The target is a YHS domain protein from Planctomycetota, possibly a single domain of it, with the sequence: MFQQTTKSPFKRPLGFAVVALSVFVTASHSAHAQSGTRTARPKAKPPARAAAGGSQSRTAPATVALDGYCAVCVIEMKKWVPGKPEYQVTYDGKTYLFPNEEQKQMFVSDPAKYTPAMGGDCTVCSVKMGQTMPGKVQFPVLYGNRLFLFPGEEQKREFLQSPETYANVDLAFDGKCSVCRVEMNQEIQGDPGIATVYQGMRYLFPGDEQRQMFLANPAKYAMPSGRTGK

The starting design is an 87-residue minibinder with the sequence: SEEEERKRRIEILREILRILRRIKNELERILRKLERELKMLEASGDNSKKTRRRIRRIERMIERVEERIDIVSELMFQVFQMLEELR

Predicted structure:
Amino acid sequence: MFQQTTKSPFKRPLGFAVVALSVFVTASHSAHAQSGTRTARPKAKPPARAAAGGSQSRTAPATVALDGYCAVCVIEMKKWVPGKPEYQVTYDGKTYLFPNEEQKQMFVSDPAKYTPAMGGDCTVCSVKMGQTMPGKVQFPVLYGNRLFLFPGEEQKREFLQSPETYANVDLAFDGKCSVCRVEMNQEIQGDPGIATVYQGMRYLFPGDEQRQMFLANPAKYAMPSGRTGK
Amino acid sequence: SEEEERKRRIEILREILRILRRIKNELERILRKLERELKMLEASGDNSKKTRRRIRRIERMIERVEERIDIVSELMFQVFQMLEELR
């Protein structure tokens, strides 16, 4: 019986294993890949500290997400690339840094696509302990083209053993459009490609009109606490 | 001039990156479709030999698509590094 193997792809997310691309190649002019390797090395210090320390305002500065690593680069290229202070976006209370304008514009065009689950807080911790605990870039998981962070190896391992248990804890209203419920009293399934993040929770919509209505007055349509475990 | 040649090389690499991104997006679309079909078959409760064979086939297709996504992601990173060196 294959039921044990049919459960496996999402419960044993070895499919998220980064496959080093040894096959890939000598065919390009990147016989100079050695110089590319040198530029791939991060600078001696993470740029995130510089960005966080440079913000001076009368309001509290937004927290620097992902220790200043580029959220777009993790999703698109599966690489931790340090961002720079001159290329930044504040989204859902966090400041995201990017290595250049192009990566920044990719984020701006669809921020919900690149934002880590629960804004980088541990989904396992939320489910098992009802606690808001920040994750760390040292303990990441890519699952379902989304980034999850954990405070330690134990929580990361727990996620990997049962990803379906934890992967959608940030999904408000089980993916149903909150604007549609309030305005039309209808339960309409949102489109994963039409989303926004508000207070760490992910909201889906059937169209951009509903998303814009949410953005104009999030408190009217959002969950009362913004997080399910609160 | 060297500046004009540098700008031309940057634009070529940007085009390559755009193409790679389109390929990755298509692969991700295929992966999502396969994952949805797998979930439906697993939820059906059908234990027939035909259904078990289909599930195994889909699982292998998912694995192959994931490997191709990883390949494209690494290609994108190599092009990204070339762009960063020219900028």

The binder lays two helices across a site formed by the target's stretch from Ile75 to Val81 and a neighbouring patch that includes Pro99, Asn100, Glu102, Gln103 and Met106. The target's Met77 lies against the binder's Ser73, Met76, Phe77 and Phe80, all on the second helix. Around this cluster, the binder's Asp70 and Glu74 form salt bridges with the target's Lys78 and Lys79, while the first helix offers Arg21 and Lys24 to the target's Glu76, and Arg14 to its Glu102.

All structures here are computed, and every verdict on binding rests on an assessment of those modelled interfaces rather than on measurement. Each trial mutates the baseline, the best design so far, and is compared with it.

The first trial, N25Q, leaves predicted binding about the same. On the binder's first helix, asparagine and the longer glutamine both merely graze the target's Lys113. The binder adopts a different pose, but the extra reach yields no firmer contact, and Asn25 stays.

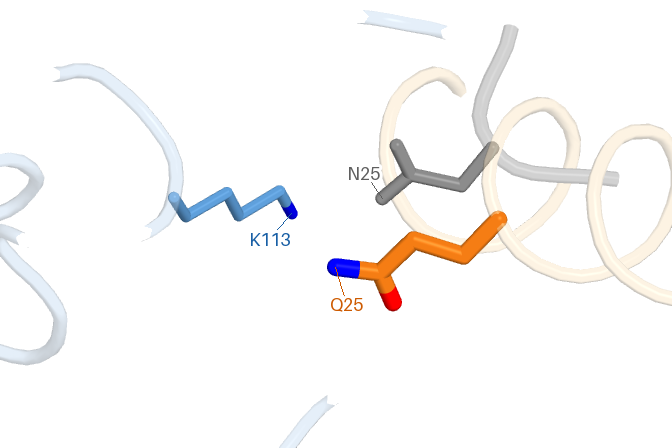
N25Q beside the target's Lys113, with the old side chain in gray, the new one in orange and target residues in blue. Only one of the repeated predictions is pictured each time, with dashes for its possible hydrogen bonds; some don't hold up in repeat predictions, and the text doesn't count them.

The second trial combines L17F, E28D, K39H and E63D, and is predicted to bind better. Leu17, on the binder's first helix, has no lasting contact, whereas phenylalanine rests against the target's Met77 and Met106 in a changed pose. Flexible methionine side chains fit well around aromatic rings, making this a plausible source of the gain, though the trial cannot separate the mutations. The binder's Asp28 brushes the target's Asn145 as glutamate did, its Asp63 just reaches the target's Leu14, and position 39 stays clear. All four mutations enter the baseline.

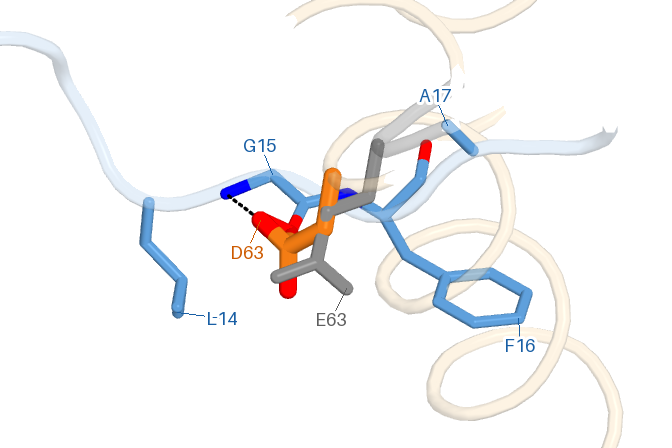
E63D with the target's Leu14, Gly15, Phe16 and Ala17.

With I69K, the prediction is essentially level. Isoleucine on the binder's second helix only skims the target's Lys78, while lysine donates a hydrogen bond to the target's Asn145. Such a bond at the rim may offer little over contact with water, and the mutation is not kept.

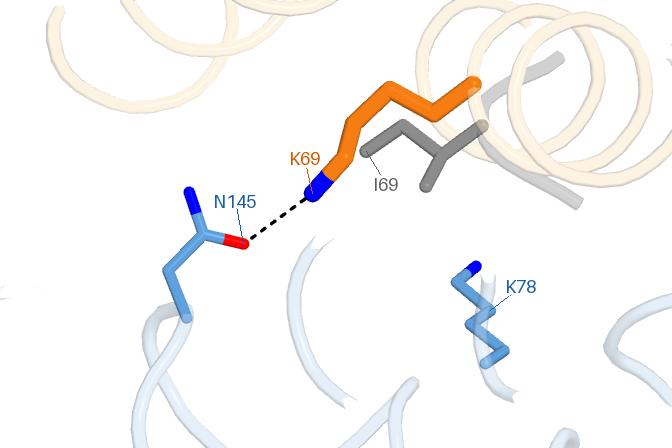
I69K with the target's Lys78 and Asn145.

R57Y, R60F, R64W and Q81L together also come out even in the prediction. None of these second-helix positions holds a contact with the target, before or after. The new aromatic and aliphatic side chains apparently find nothing to bury themselves against, and the baseline stands.

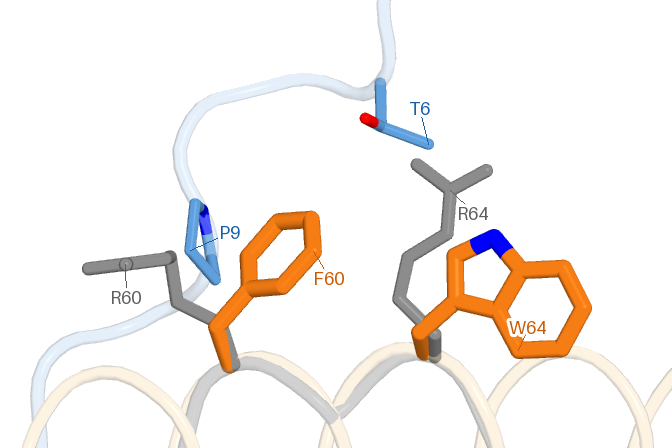
R64W and R60F near the target's Thr6 and Pro9, with the old binder laid onto the new pose.

The fifth trial, I23M, R64V, S73N and F77Y, comes out behind in the prediction. The binder's Asn73 keeps serine's hydrogen bond to the backbone of the target's Glu76 and its packing on Met77 and Lys78. The binder's Tyr77, like phenylalanine, lies on the target's Met77 and Lys79. Position 64 remains out of contact, and the binder's Met23 and Leu75 newly meet the target's Phe24. These contacts do not explain the loss, and the set is discarded.

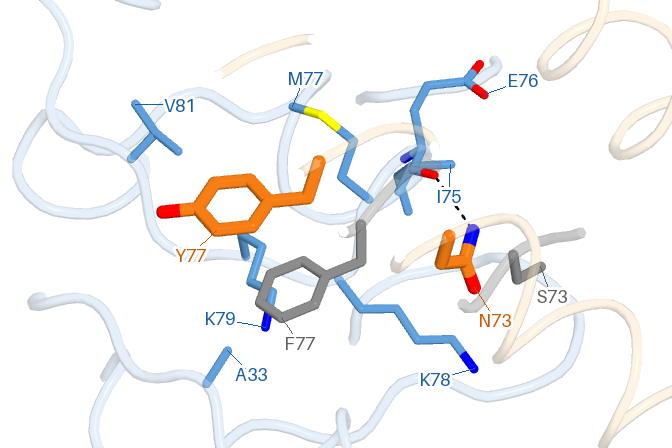
S73N and F77Y with target residues including Glu76, Met77, Lys78 and Lys79.

I69M makes no appreciable difference to predicted binding. Methionine gives up isoleucine's faint contact with the target's Lys78, while a shift in pose brings the binder's Met76 against the target's Glu76 and lets its Arg87 hydrogen-bond to the target's Asn100. Position 69 seems tolerant, and isoleucine is retained.

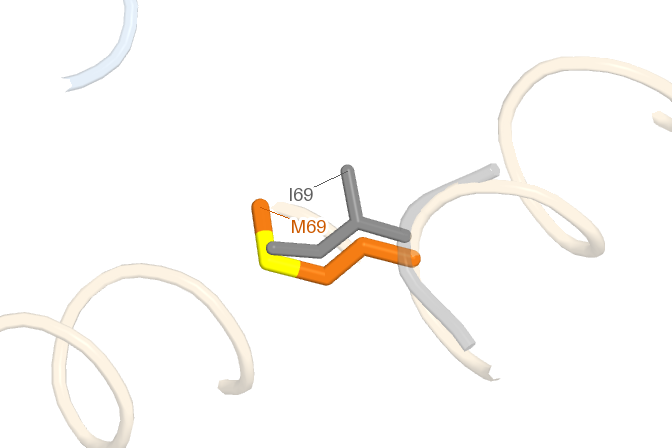
I69M, with the old binder laid onto the new pose and no target residue close enough to draw.

A design carrying R14Q, V65L, L75F and R87K is predicted to bind about as well as the baseline. The binder's Gln14 only grazes the target's Glu102, where arginine made a salt bridge, and its terminal Lys87 loses arginine's packing on the target's Asn100. Positions 65 and 75 make no steady contact. Meanwhile, the binder's Lys24 and Asp28 engage the target's Asn145. Either these gains offset the losses or the arginine contacts contribute little. Nothing is carried forward.

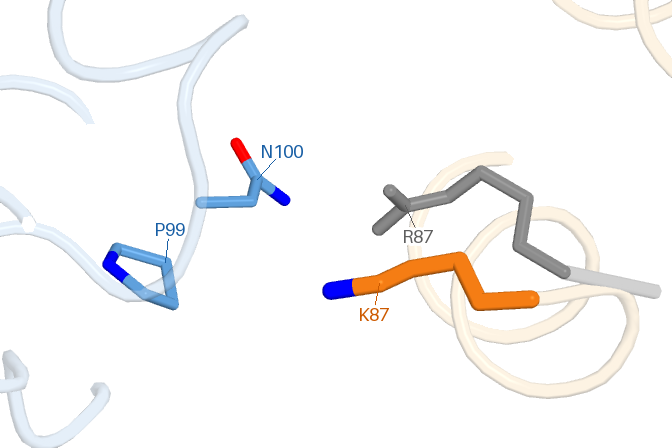
R87K near the target's Pro99 and Asn100, with the old binder laid onto the new pose.

The eighth trial, F17W, L34A, E59A and I71Y, again ties in the prediction. Tryptophan covers the target's Met77 and Met106 as phenylalanine does, suggesting room for a larger ring. The binder's Ala59 drops a marginal contact with the target's Leu14, and positions 34 and 71 remain away from the interface. Around the target's Glu76, packing from the binder's Arg21 appears and the hydrogen bond from its Ser73 disappears. The baseline is unchanged.

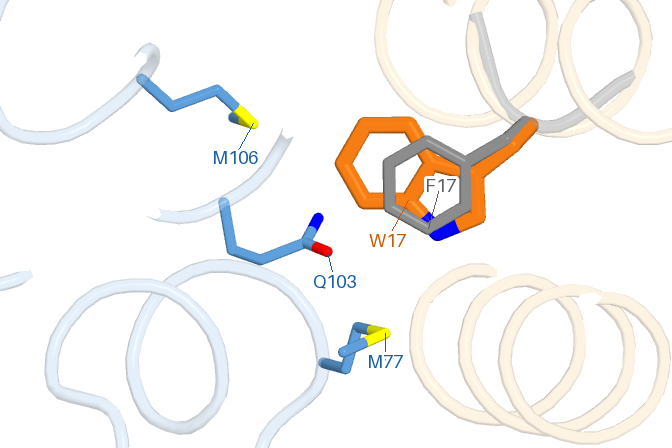
F17W with the target's Met77, Gln103 and Met106, the old binder laid onto the new pose.

F17H, R60F, R68Y and Q81E give a design that is predicted to bind worse. Histidine no longer reaches the target's Met77 and only brushes its Gln103 and Met106, and the binder's Phe80 also comes away from that glutamine. The other mutated positions have no steady contacts in either design. Histidine's smaller, more polar ring is therefore the likeliest cause, being a poor partner for methionines, although it is not tested alone. The set is dropped.

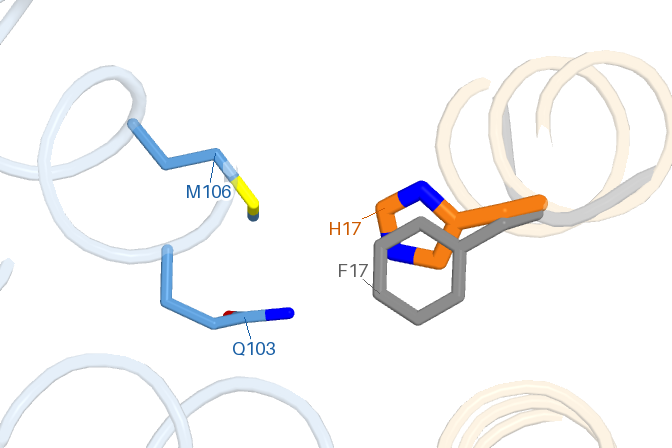
F17H with the target's Gln103 and Met106, the old binder laid onto the new pose.

F77W comes out neither ahead nor behind in the prediction. The indole preserves phenylalanine's packing on the target's Met77 and Lys79 and extends to its Val81. The smaller ring may already supply most of the useful burial here, and the binder keeps Phe77.

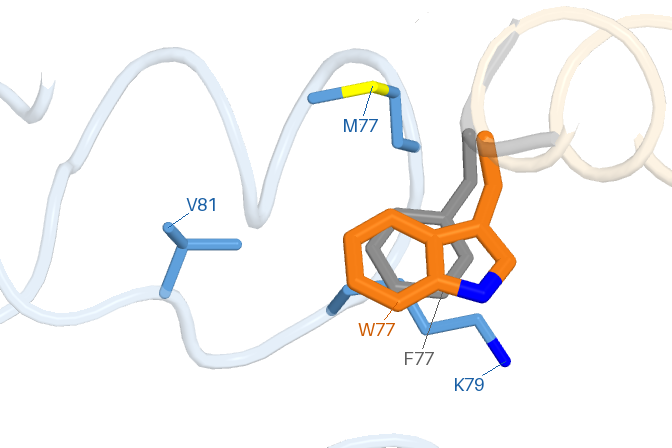
F77W with the target's Met77, Lys79 and Val81, the old binder laid onto the new pose.

In the eleventh trial, R21L comes out ahead in the prediction. In the baseline, the binder's Arg21 lies on the target's Met106 and hydrogen-bonds to its Tyr114, but also carries a positive charge close to its Lys113. Leucine keeps the methionine contact and packs against the target's Glu76. Relief of the repulsion, together with a more hydrophobic cover for the methionine, probably outweighs both the lost hydrogen bond and a new close approach between the binder's Asp28 and the like-charged Glu76 of the target. Leu21 joins the baseline.

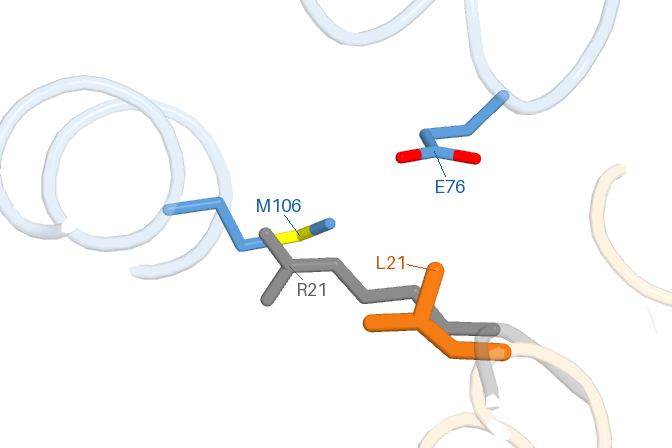
R21L with the target's Glu76 and Met106, the old binder laid onto the new pose.

S73A has no clear effect on predicted binding. Alanine cannot make serine's hydrogen bond to the backbone of the target's Glu76, yet it still nestles against the target's Met77 and Lys78. A close fit seems to matter more than the hydroxyl, though with no gain the serine remains.

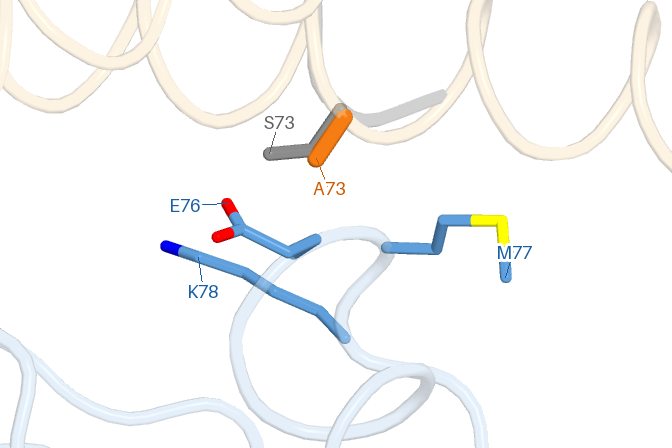
S73A with the target's Glu76, Met77 and Lys78, the old binder laid onto the new pose.

K7Q likewise leaves the prediction where it was. Neither side chain, near the start of the binder's first helix, holds a contact with the target, so removing the charge presumably goes unnoticed at the interface. It is not adopted.

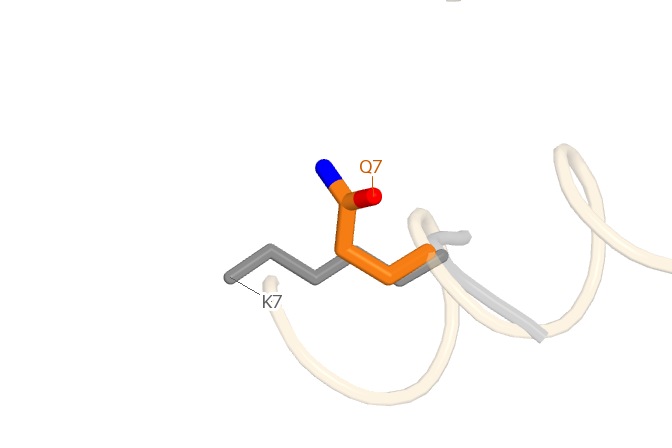
K7Q, with no target residue close enough to draw.

The combination of R32E, I69Q, S73K and R87N is predicted to bind far worse. The complex cannot be placed with confidence, so no new contacts can be described. In the baseline, the binder's Arg32 is clear of the target, its Ile69 is marginal, and its Arg87 meets the target's Asn100 and Glu102. Ser73, however, sits tightly against the target's backbone, where a long lysine could crowd the interface and repel the target's Lys78. That is only an inference, and the baseline is kept.

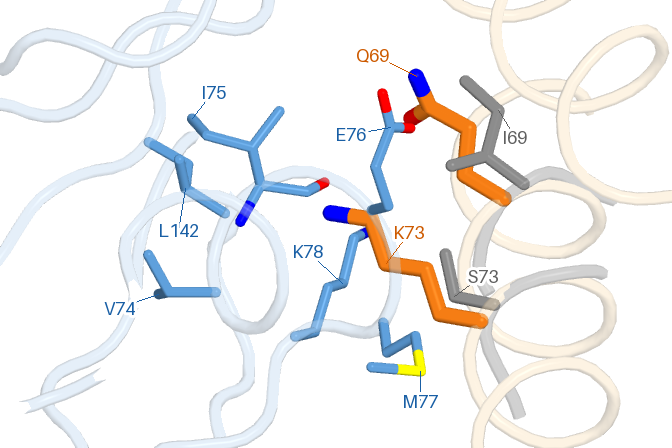
S73K and I69Q by target residues including Glu76, Met77 and Lys78, with the variant laid onto the earlier design's pose.

I69E, S73K, F80Y and E84I together fall far behind in the prediction. Again no reliable pose emerges. The recurrence of S73K strengthens the suspicion against it, but there are other candidates. F80Y adds a hydroxyl to a ring enclosed by the target's Met77, Val81, Pro99 and Gln103, E84I removes the group that hydrogen-bonds to the target's Asn100, and I69E puts an acid at the rim. None of these is retained.

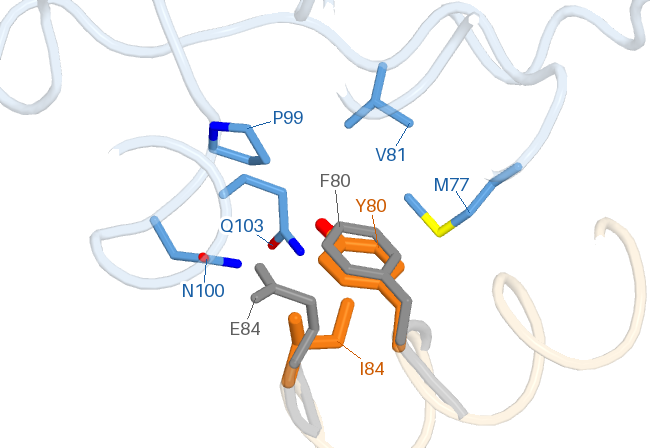
F80Y and E84I by the target's Met77, Val81, Pro99, Asn100 and Gln103, with the variant laid onto the earlier design's pose.

For E26I, predicted binding holds steady. This first-helix position engages the target neither as glutamate nor as isoleucine, so the added hydrophobic surface has no evident partner, and Glu26 stays.

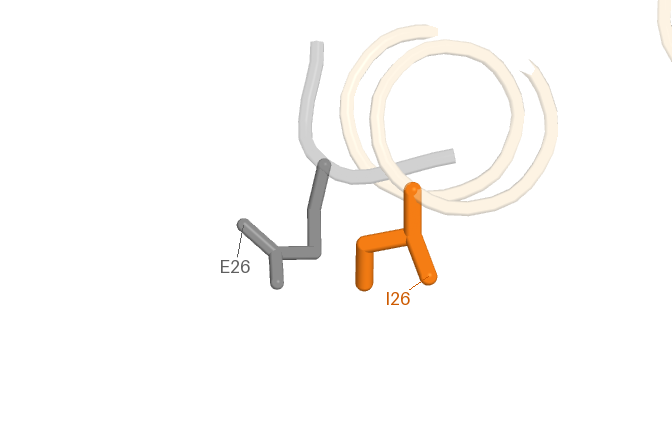
E26I, with no target residue near enough to be shown.

The charge reversal K33E comes out on a par with the baseline in the prediction. The pose differs, but neither lysine nor glutamate at this first-helix position settles against the target. The mutation is set aside.

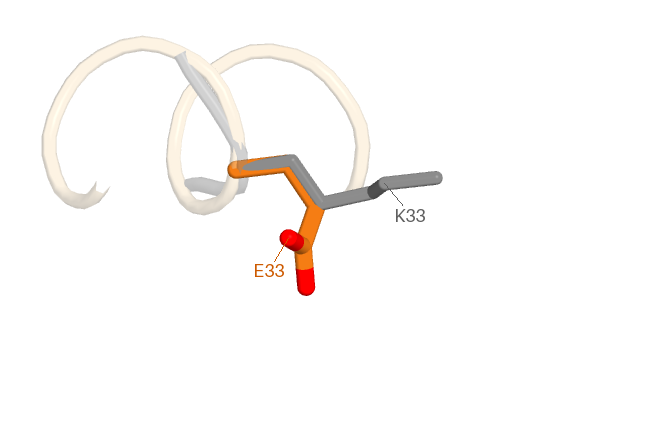
K33E, with the old binder laid onto the new pose and no target residue within drawing range.

F17L, which restores the starting residue, is predicted to bind worse. Leucine loses the ring's packing on the target's Met77 and Met106 and only grazes its Gln103. This single mutation isolates the value of Phe17, which is kept, and supports it as a source of the second trial's gain. Given the results with tryptophan and histidine, the position appears to need a large hydrophobic ring to span the methionines.

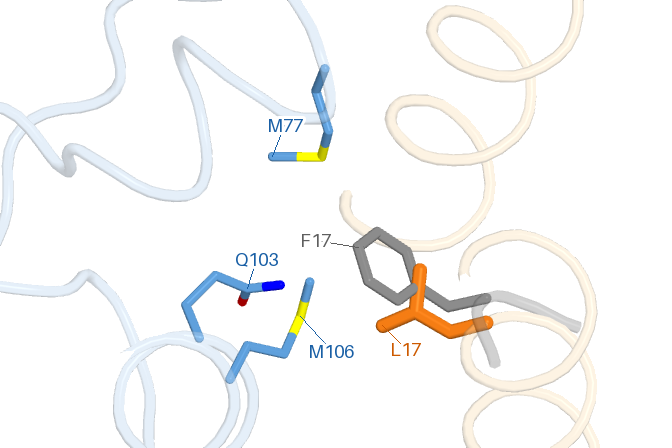
F17L with the target's Met77, Gln103 and Met106.

The best design overall is the one from the eleventh trial, carrying L17F, R21L, E28D, K39H and E63D. It is predicted to bind far better than the start, and its interface is modelled with confidence.

Its sequence is: SEEEERKRRIEILREIFRILLRIKNELDRILRKLERELHMLEASGDNSKKTRRRIRRIERMIDRVEERIDIVSELMFQVFQMLEELR

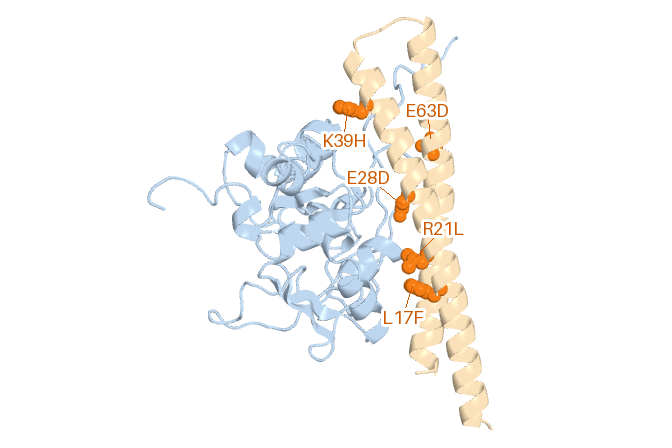
The whole final complex, with the target in pale blue, the binder in pale orange and side chains that differ from the start as orange spheres.

The predictions favor a binder that covers the target's Met77 and Met106 with hydrophobic side chains. On the first helix, that means phenylalanine, or apparently tryptophan, at position 17, and leucine in preference to arginine at position 21. On the second, Met76, a large aromatic at position 77 and Phe80 complete the cover of the target's Met77, with a small serine or alanine at position 73. The modelled rim pairs the binder's Lys24 with the target's Glu76, Asp70 with Lys78, Glu74 with Lys79, Glu84 with Asn100, and Arg14 and Arg87 with Glu102, though none of these pairs is tested alone and the arginines appear replaceable. The predictions argue against leucine and probably histidine at position 17, against a positive charge at position 21 beside the target's Lys113 and, less certainly, against lysine at position 73. Extra bulk or altered charge away from the interface brings no predicted benefit on its own.